Side-chain replacements in a nanobody directed at UPF0102 protein HC341_14435

The target is UPF0102 protein HC341_14435 from Gammaproteobacteria: MTDSSRRERGRTQEERARRYLEGQGLHLRERNFLARGGELDLIMDHGDTLVFVEVRFRADARHGGALASIGRGKQQRIIRAALAYLQQRRLDRPCRFDVVALDDDNLEWIRDAFQAD

The starting nanobody, numbered sequentially along its chain, is: QVQLVESGGGLVQAGGSLRLACIASGRASSIKTMAWFRQAPGKEREFVAAIILKLDYTYYGESVKGRFTISRDNAKNTVYLQMNRLKPEDTAVYFCAATERRFFLPERPESYAFWGQGTQVTVSS

Computed backbone of the complex, before any changes:
């Protein structure tokens, strides 16, 4: 499997997540926002709430166990990128951090998967 | 209720340093962000610095970046402002502020629900 194929799979999984979430009433604002020390996969509106969505693909299908689980280091990087986004875009909105965990057959959406505080 | 008490203000020569402290008491466990603002006579209140307590994520006003450092005490609801290379333009009443809000724009005074009484910092030339 080439690097190009791996990146294409990642974009496909993000697109799967986006389509699902828009079907649930969220609306895309931006994707792939880069900040010092972190990246935001999908940034969406859900009503007046700004939702930062981390998309995870699991190649290991033995157990879904911690499909939505994100280590504290990754959580910190996501939170830091979100704070940068809010400041750069001058946004003062309620925020939420969601995870979409995917494999070839399943999609799990975890609302409010972790807290900034 | 949350009460904020500042200390550490005073008179200092230009080029000197001071360390301010702000202690939050009462129902302080709900506080997520603490900040420092300052106000010189005849001027608008100016954002100085803020810290998101559990993340140690910090913000600085442009006029103090590189000279001031905000930090917190892990064991207490206390934040500090270390002010180095002080200038006469830093002369002001320094106010501690706090909020229970998660994500917001930290430089806006209206984002903060709780305010201290202020401590005077005077920098002589």
């Amino acid at each position: 499997m080439t690097d190009s194929s791996r990146r294409e799979r990642g974009r496909t999984q993000e697109e799967r997540a986006r389509r699902y979430l828009e079907g649930q009433g969220l609306h895309l604002r931006e994707r792939n926002f880069l900040a010092r020390g972190g990246e935001l996969d999908l940034i969406m509106d859900h009503g007046d709430t700004l939702v930062f969505v981390e998309v995870r693909f699991r190649a290991d299908a033995r157990h879904g166990g911690a499909l939505a689980s994100i280590g504290r280091g990754k959580q910190q990087r996501i939170i830091r990128a979100a704070l940068a986004y809010l400041q750069q875009r001058r946004l003062d909105r309620p925020c939420r951090f969601d995870v979409v965990a995917l494999d070839d057959d399943n999609l799990e959406w975890i609302r409010d998967a972790f807290q900034a505080d | 209720q949350v009460q904020l008490v500042e200390s550490g203000g005073g008179l200092v020569q230009a080029g000197g340093s001071l360390r301010l402290a702000c202690i939050a008491s009462g129902r302080a466990s709900s506080i997520k962000t603490m900040a420092w603002f300052r106000q010189a006579p005849g001027k608008e209140r100016e954002f100085v610095a803020a810290i998101i307590l559990k993340l140690d994520y910090t913000y600085y006003g442009e006029s103090v970046k590189g000279r001031f450092t905000i930090s917190r005490d892990n064991a207490k609801n206390t934040v500090y402002l270390q002010m180095n290379r002080l200038k006469p333009e830093d002369t002001a009443v320094y106010f501690c502020a706090a909020t229970e809000r998660r994500f917001f724009l930290p430089e806006r005074p209206e984002s903060y629900a709780f305010w201290g009484q202020g401590t005077q910092v005077t920098v002589s030339s």

Every structure and outcome described here is a computed view of the interface, and none is a laboratory measurement.

The first design, L55G+Y57L+Y59F+R101F, is predicted to decrease binding to the target. In the starting binder, Y57 of CDR2 rests on target R80 and L83, binder Y59 meets target Q87, and R101 of CDR3 forms a salt bridge with target D92. Binder L55 only grazes the surface. The variant cannot be placed reliably, so its contacts are unknown, but lost charge and reduced CDR2 bulk are plausible causes.

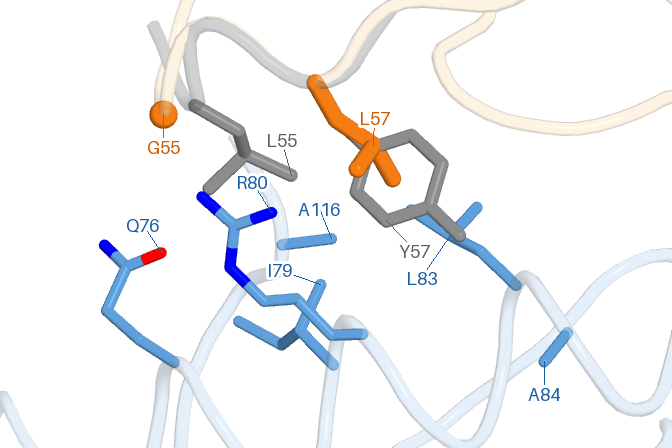
Binder Y57L and L55G near target I79, R80 and L83, with old side chains gray, new ones orange and target residues blue. These views use one predicted model apiece and draw its polar contacts as dashes; only those that persist from model to model count as bonds in the text.

I52V+K54S+L55D+R102V is expected to leave the nanobody binding less tightly than the starting design. Of the original residues, only binder I52 packs firmly, against target L83, while the others touch lightly or not steadily. No dependable complex emerges, and the loss cannot be assigned to one replacement.

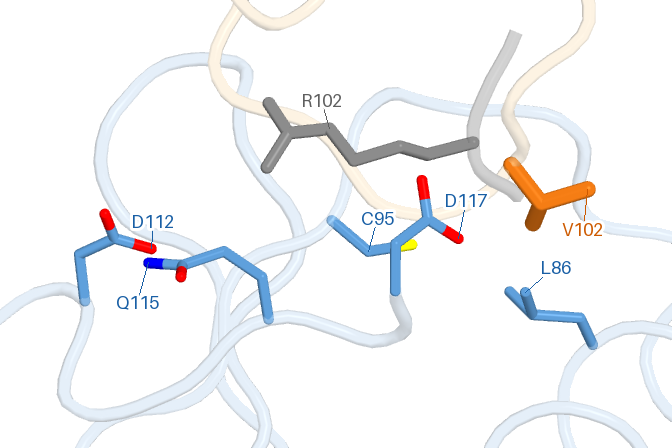
Binder R102V with target Q115 and D117.

Per the model, I52L+L55T+Y57W+L105I probably lowers affinity relative to the start. It reshapes both the CDR2 surface over target L83 and binder L105, which lies along the target loop at R90, L91 and D92. The new arrangement is uncertain, but keeping these positions largely hydrophobic appears insufficient.

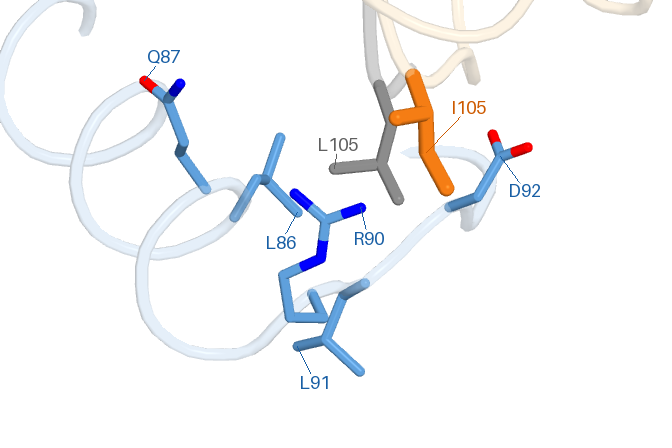
Binder L105I, overlaid on the earlier pose, beside target R90, L91 and D92.

According to the structural model, I52V alone greatly increases binding. Valine is one carbon smaller than isoleucine and only brushes target L83. However, binder L55 now packs against target Q76, and binder R102 gains hydrogen bonds with target A116 and D117. The smaller side chain may let the surrounding loops settle closer. This becomes the best design so far, and I52V is carried forward.

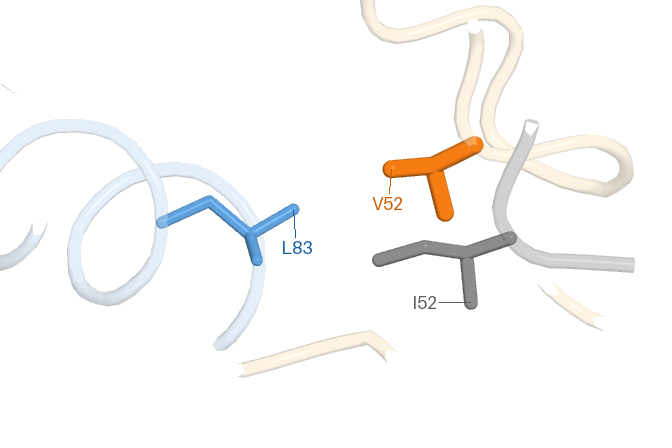
Binder I52V next to target L83.

Adding K32Y+L55M+R102K+L105Y is predicted to leave the binder holding the target far less tightly. Beforehand, binder K32 in CDR1 and R102 both engage target D117, binder L55 lies on target Q76 and I79, and binder L105 covers the target loop around L91. So much changes at once, with no trustworthy placement afterwards, that the cause remains open.

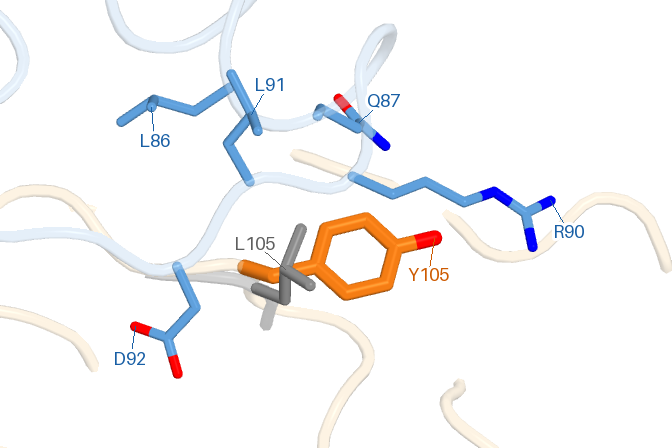
Binder L105Y with target R90, L91 and D92.

F103L, made on the I52V design, sharply lowers modelled affinity. Binder F103 in CDR3 occupies a hydrophobic patch formed by target I79, L83, L86, C95, F97 and A116. The leucine variant finds no convincing position, which suggests that the smaller side chain cannot stand in for the ring in this version of the loop.

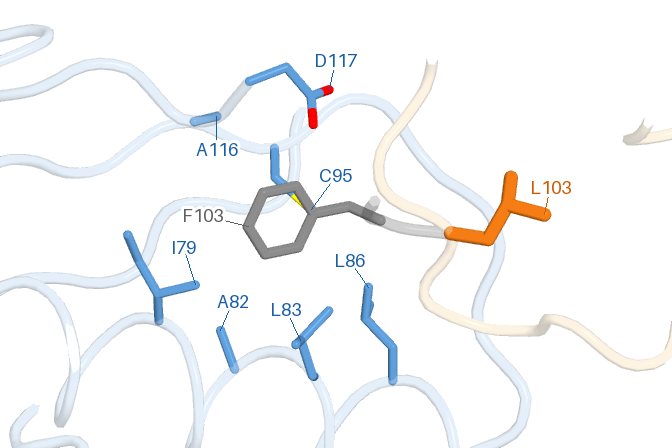
Binder F103L, overlaid on the earlier pose, among target L83, L86 and C95.

According to the model, Y59F+R102Y+F103N+F104L greatly decreases binding. Polar asparagine replaces the ring in the hydrophobic patch, and binder position 102 loses the charge that pairs with target D117. Either could be costly, although the new contacts are unresolved.

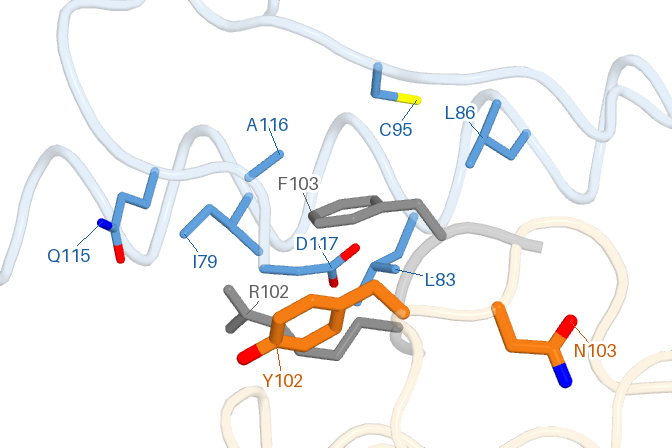
Binder R102Y and F103N, overlaid on the earlier pose, near target L83, A116 and D117.

Y57F+R102V+F103T+F104L is expected to leave the binder much more loosely bound. Binder T103 makes only glancing contact with target L83, and the nanobody shifts so that its L104 takes over the patch. Binder E62 gains a salt bridge to target R90, but binder R101 loses its bridge to target D92, and binder L105 leaves target R90 and L91. Refilling the patch from the next position apparently fails to compensate.

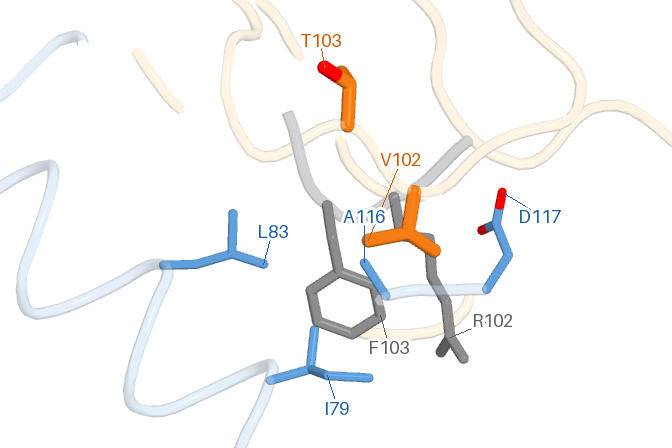
Binder F103T and R102V near target L83 and A116, with the old binder overlaid on the new pose.

Per the model, Y57F+R102V+F103I+E107G probably lowers affinity by a wide margin. The binder shifts again, with its I103 scarcely reaching target L83 and its F104 moving onto target L83, L86 and F97. The salt bridges from binder R101 to target D92 and from binder E107 to target R90 disappear. Isoleucine and threonine both branch close to the backbone, a shape that may suit position 103 poorly.

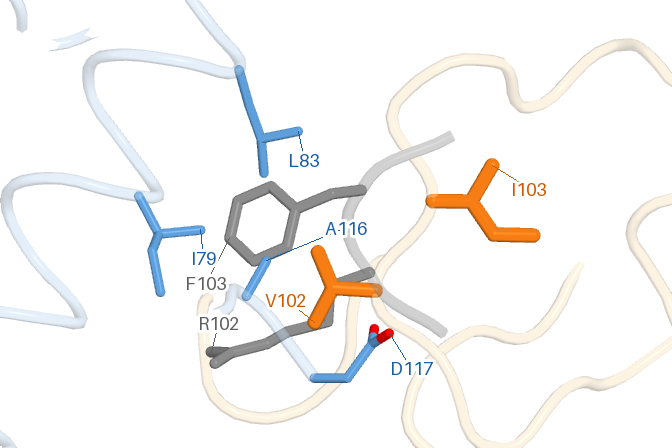
Binder F103I and R102V near target I79 and L83, with the old binder overlaid on the new pose.

R102V by itself increases binding, according to the structural model. Valine packs against target A116, giving up the arginine's hydrogen bonds and its salt bridge to target D117, and binder F103 also loses touch with that aspartate. The contacts do not readily explain the gain, though a compact side chain may be cheaper to immobilize than a long, charged one. The best design so far now carries I52V+R102V.

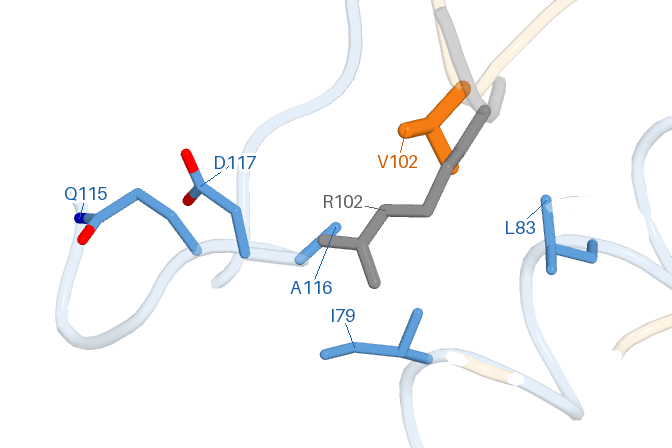
Binder R102V beside target A116 and D117.

On this background, K32N+Y57L+R101Y+L105Y is predicted to make binding far weaker. It removes the positive charges through which binder K32 and R101 pair with target D117 and D92, respectively, and alters packing residues as well. The complex is too uncertain to separate these effects.

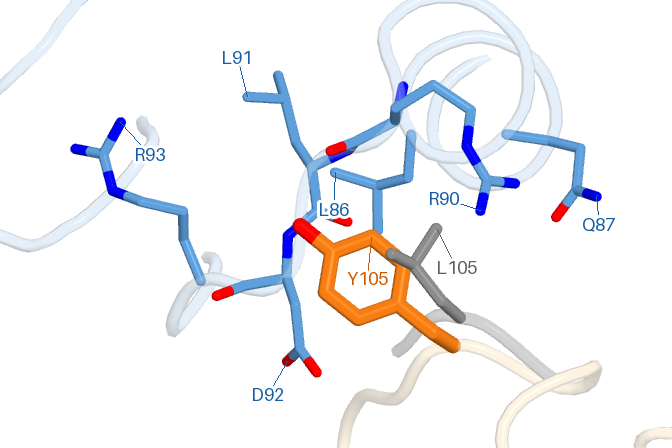
Binder L105Y, overlaid on the earlier pose, along target R90, L91 and D92.

T99D+R101G+P106S+E107I steeply lowers computed affinity. In the best design so far, binder R101 and E107 form salt bridges with target D92 and R90, binder P106 rests on target Q87, and binder T99 has no lasting contact. No reliable structure results, perhaps because the charge pairs are gone and glycine and serine loosen CDR3.

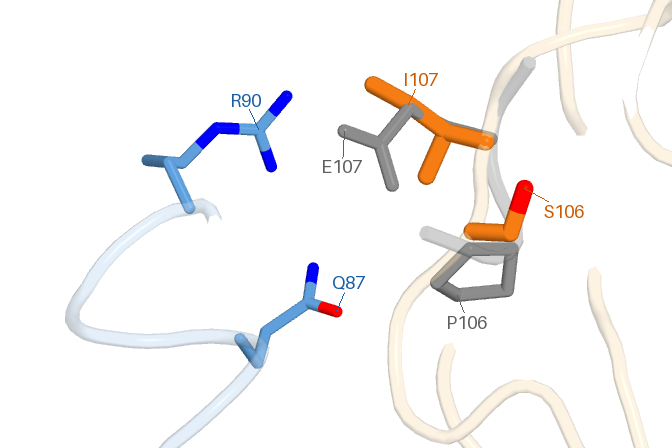
Binder E107I and P106S, overlaid on the earlier pose, near target Q87 and R90.

According to the model, F103L on the I52V+R102V background greatly decreases binding. Binder F103 still fills the patch around target L86 and F97, and the leucine variant again has no clear placement. Valine at the preceding position evidently does not make the exchange tolerable.

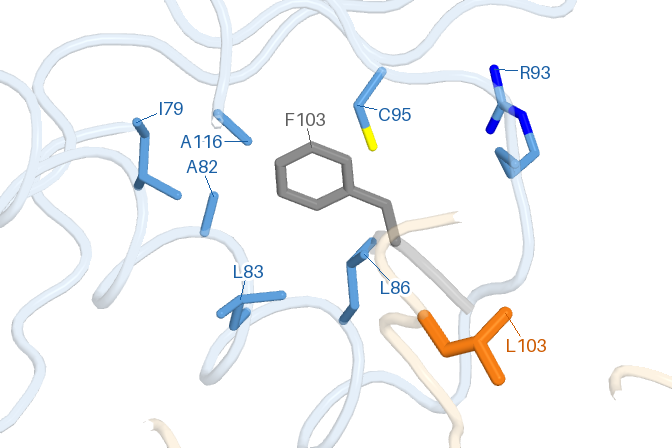
Binder F103L, overlaid on the earlier pose, with target L83, L86 and A116.

Y57L alone is expected to leave the nanobody binding far less tightly. Binder Y57 lies against R80 and L83 on the target helix, whereas the leucine variant cannot be positioned with confidence. A broad aromatic face probably covers this surface in a way that leucine cannot.

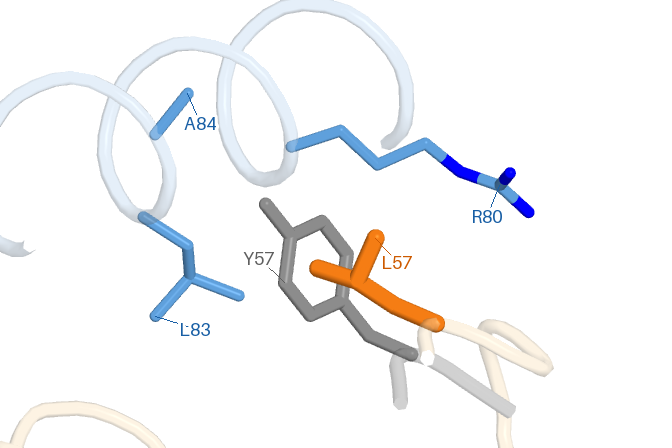
Binder Y57L against target R80, L83 and A84.

Per the model, F103L+F104V+P106L+E107S probably boosts affinity. Binder L103 now sits on target L83, L86, C95, F97 and A116, while binder V104 and L106 make backbone hydrogen bonds to target Q87. In CDR2, V52, L55 and Y57 gain packing on target L83, R80 and A84, respectively. These gains seem to outweigh the loss of the bridge from binder E107 to target R90 and of binder L105's contacts with target L91 and D92. Removing proline frees a backbone amide and may help the loop accommodate L103, but no single replacement can be credited. All four are carried forward.

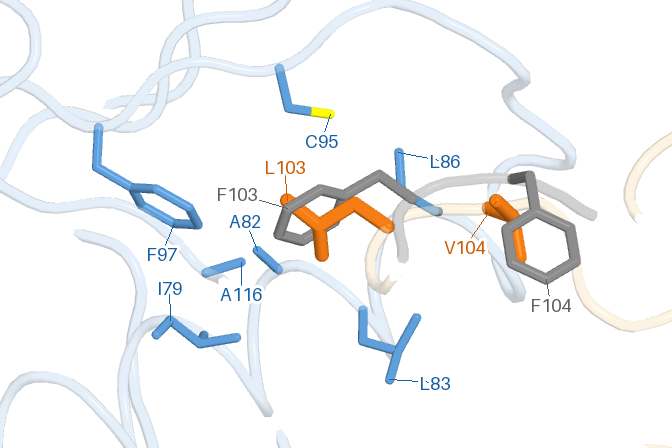
Binder F103L and F104V with target L83, L86, C95 and F97.

According to the structural model, K54S leaves binding essentially unaffected. Binder K54 in CDR2 forms a hydrogen bond to the backbone of target A116, whereas serine merely skims target Q76. That bond apparently contributes little, and the replacement is not kept.

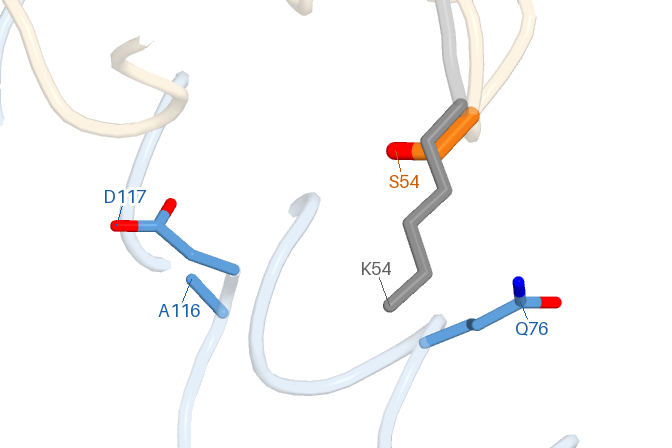
Binder K54S near target Q76, A116 and D117.

The best design overall, predicted to bind far better than the start, carries I52V+R102V+F103L+F104V+P106L+E107S: QVQLVESGGGLVQAGGSLRLACIASGRASSIKTMAWFRQAPGKEREFVAAIVLKLDYTYYGESVKGRFTISRDNAKNTVYLQMNRLKPEDTAVYFCAATERVLVLLSRPESYAFWGQGTQVTVSS

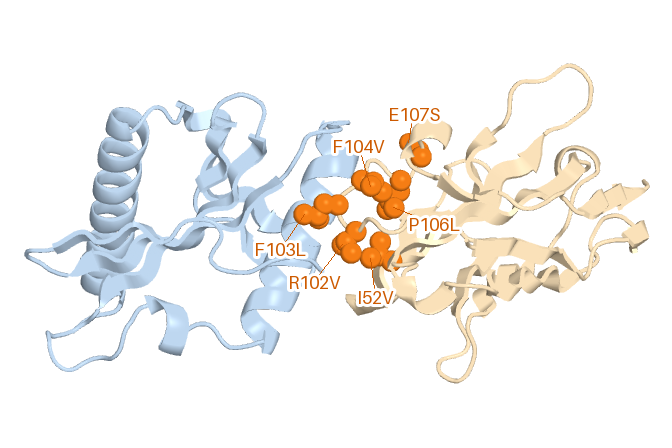
The whole final complex, with the target pale blue, the binder pale orange and side chains that differ from the start as orange spheres.

The predictions favor a binder that fills the hydrophobic patch at target L83, L86, C95, F97 and A116 from CDR3 position 103. Phenylalanine serves in the original loop, and leucine only alongside F104V+P106L+E107S, where the binder backbone hydrogen-bonds to target Q87. Around this center, they favor compact valines at binder positions 52 and 102 and a tyrosine at 57 against the target helix. Binder L55, Y59 and L105 supply further packing, and binder R101 and R108 pair with target D92, although none of these is tested alone. The predictions argue against leucine at 57 and against F103L without its accompanying loop changes. More tentatively, since the evidence comes from combined replacements, they disfavor polar or β-branched residues at 103 and loss of the positive charge at 101.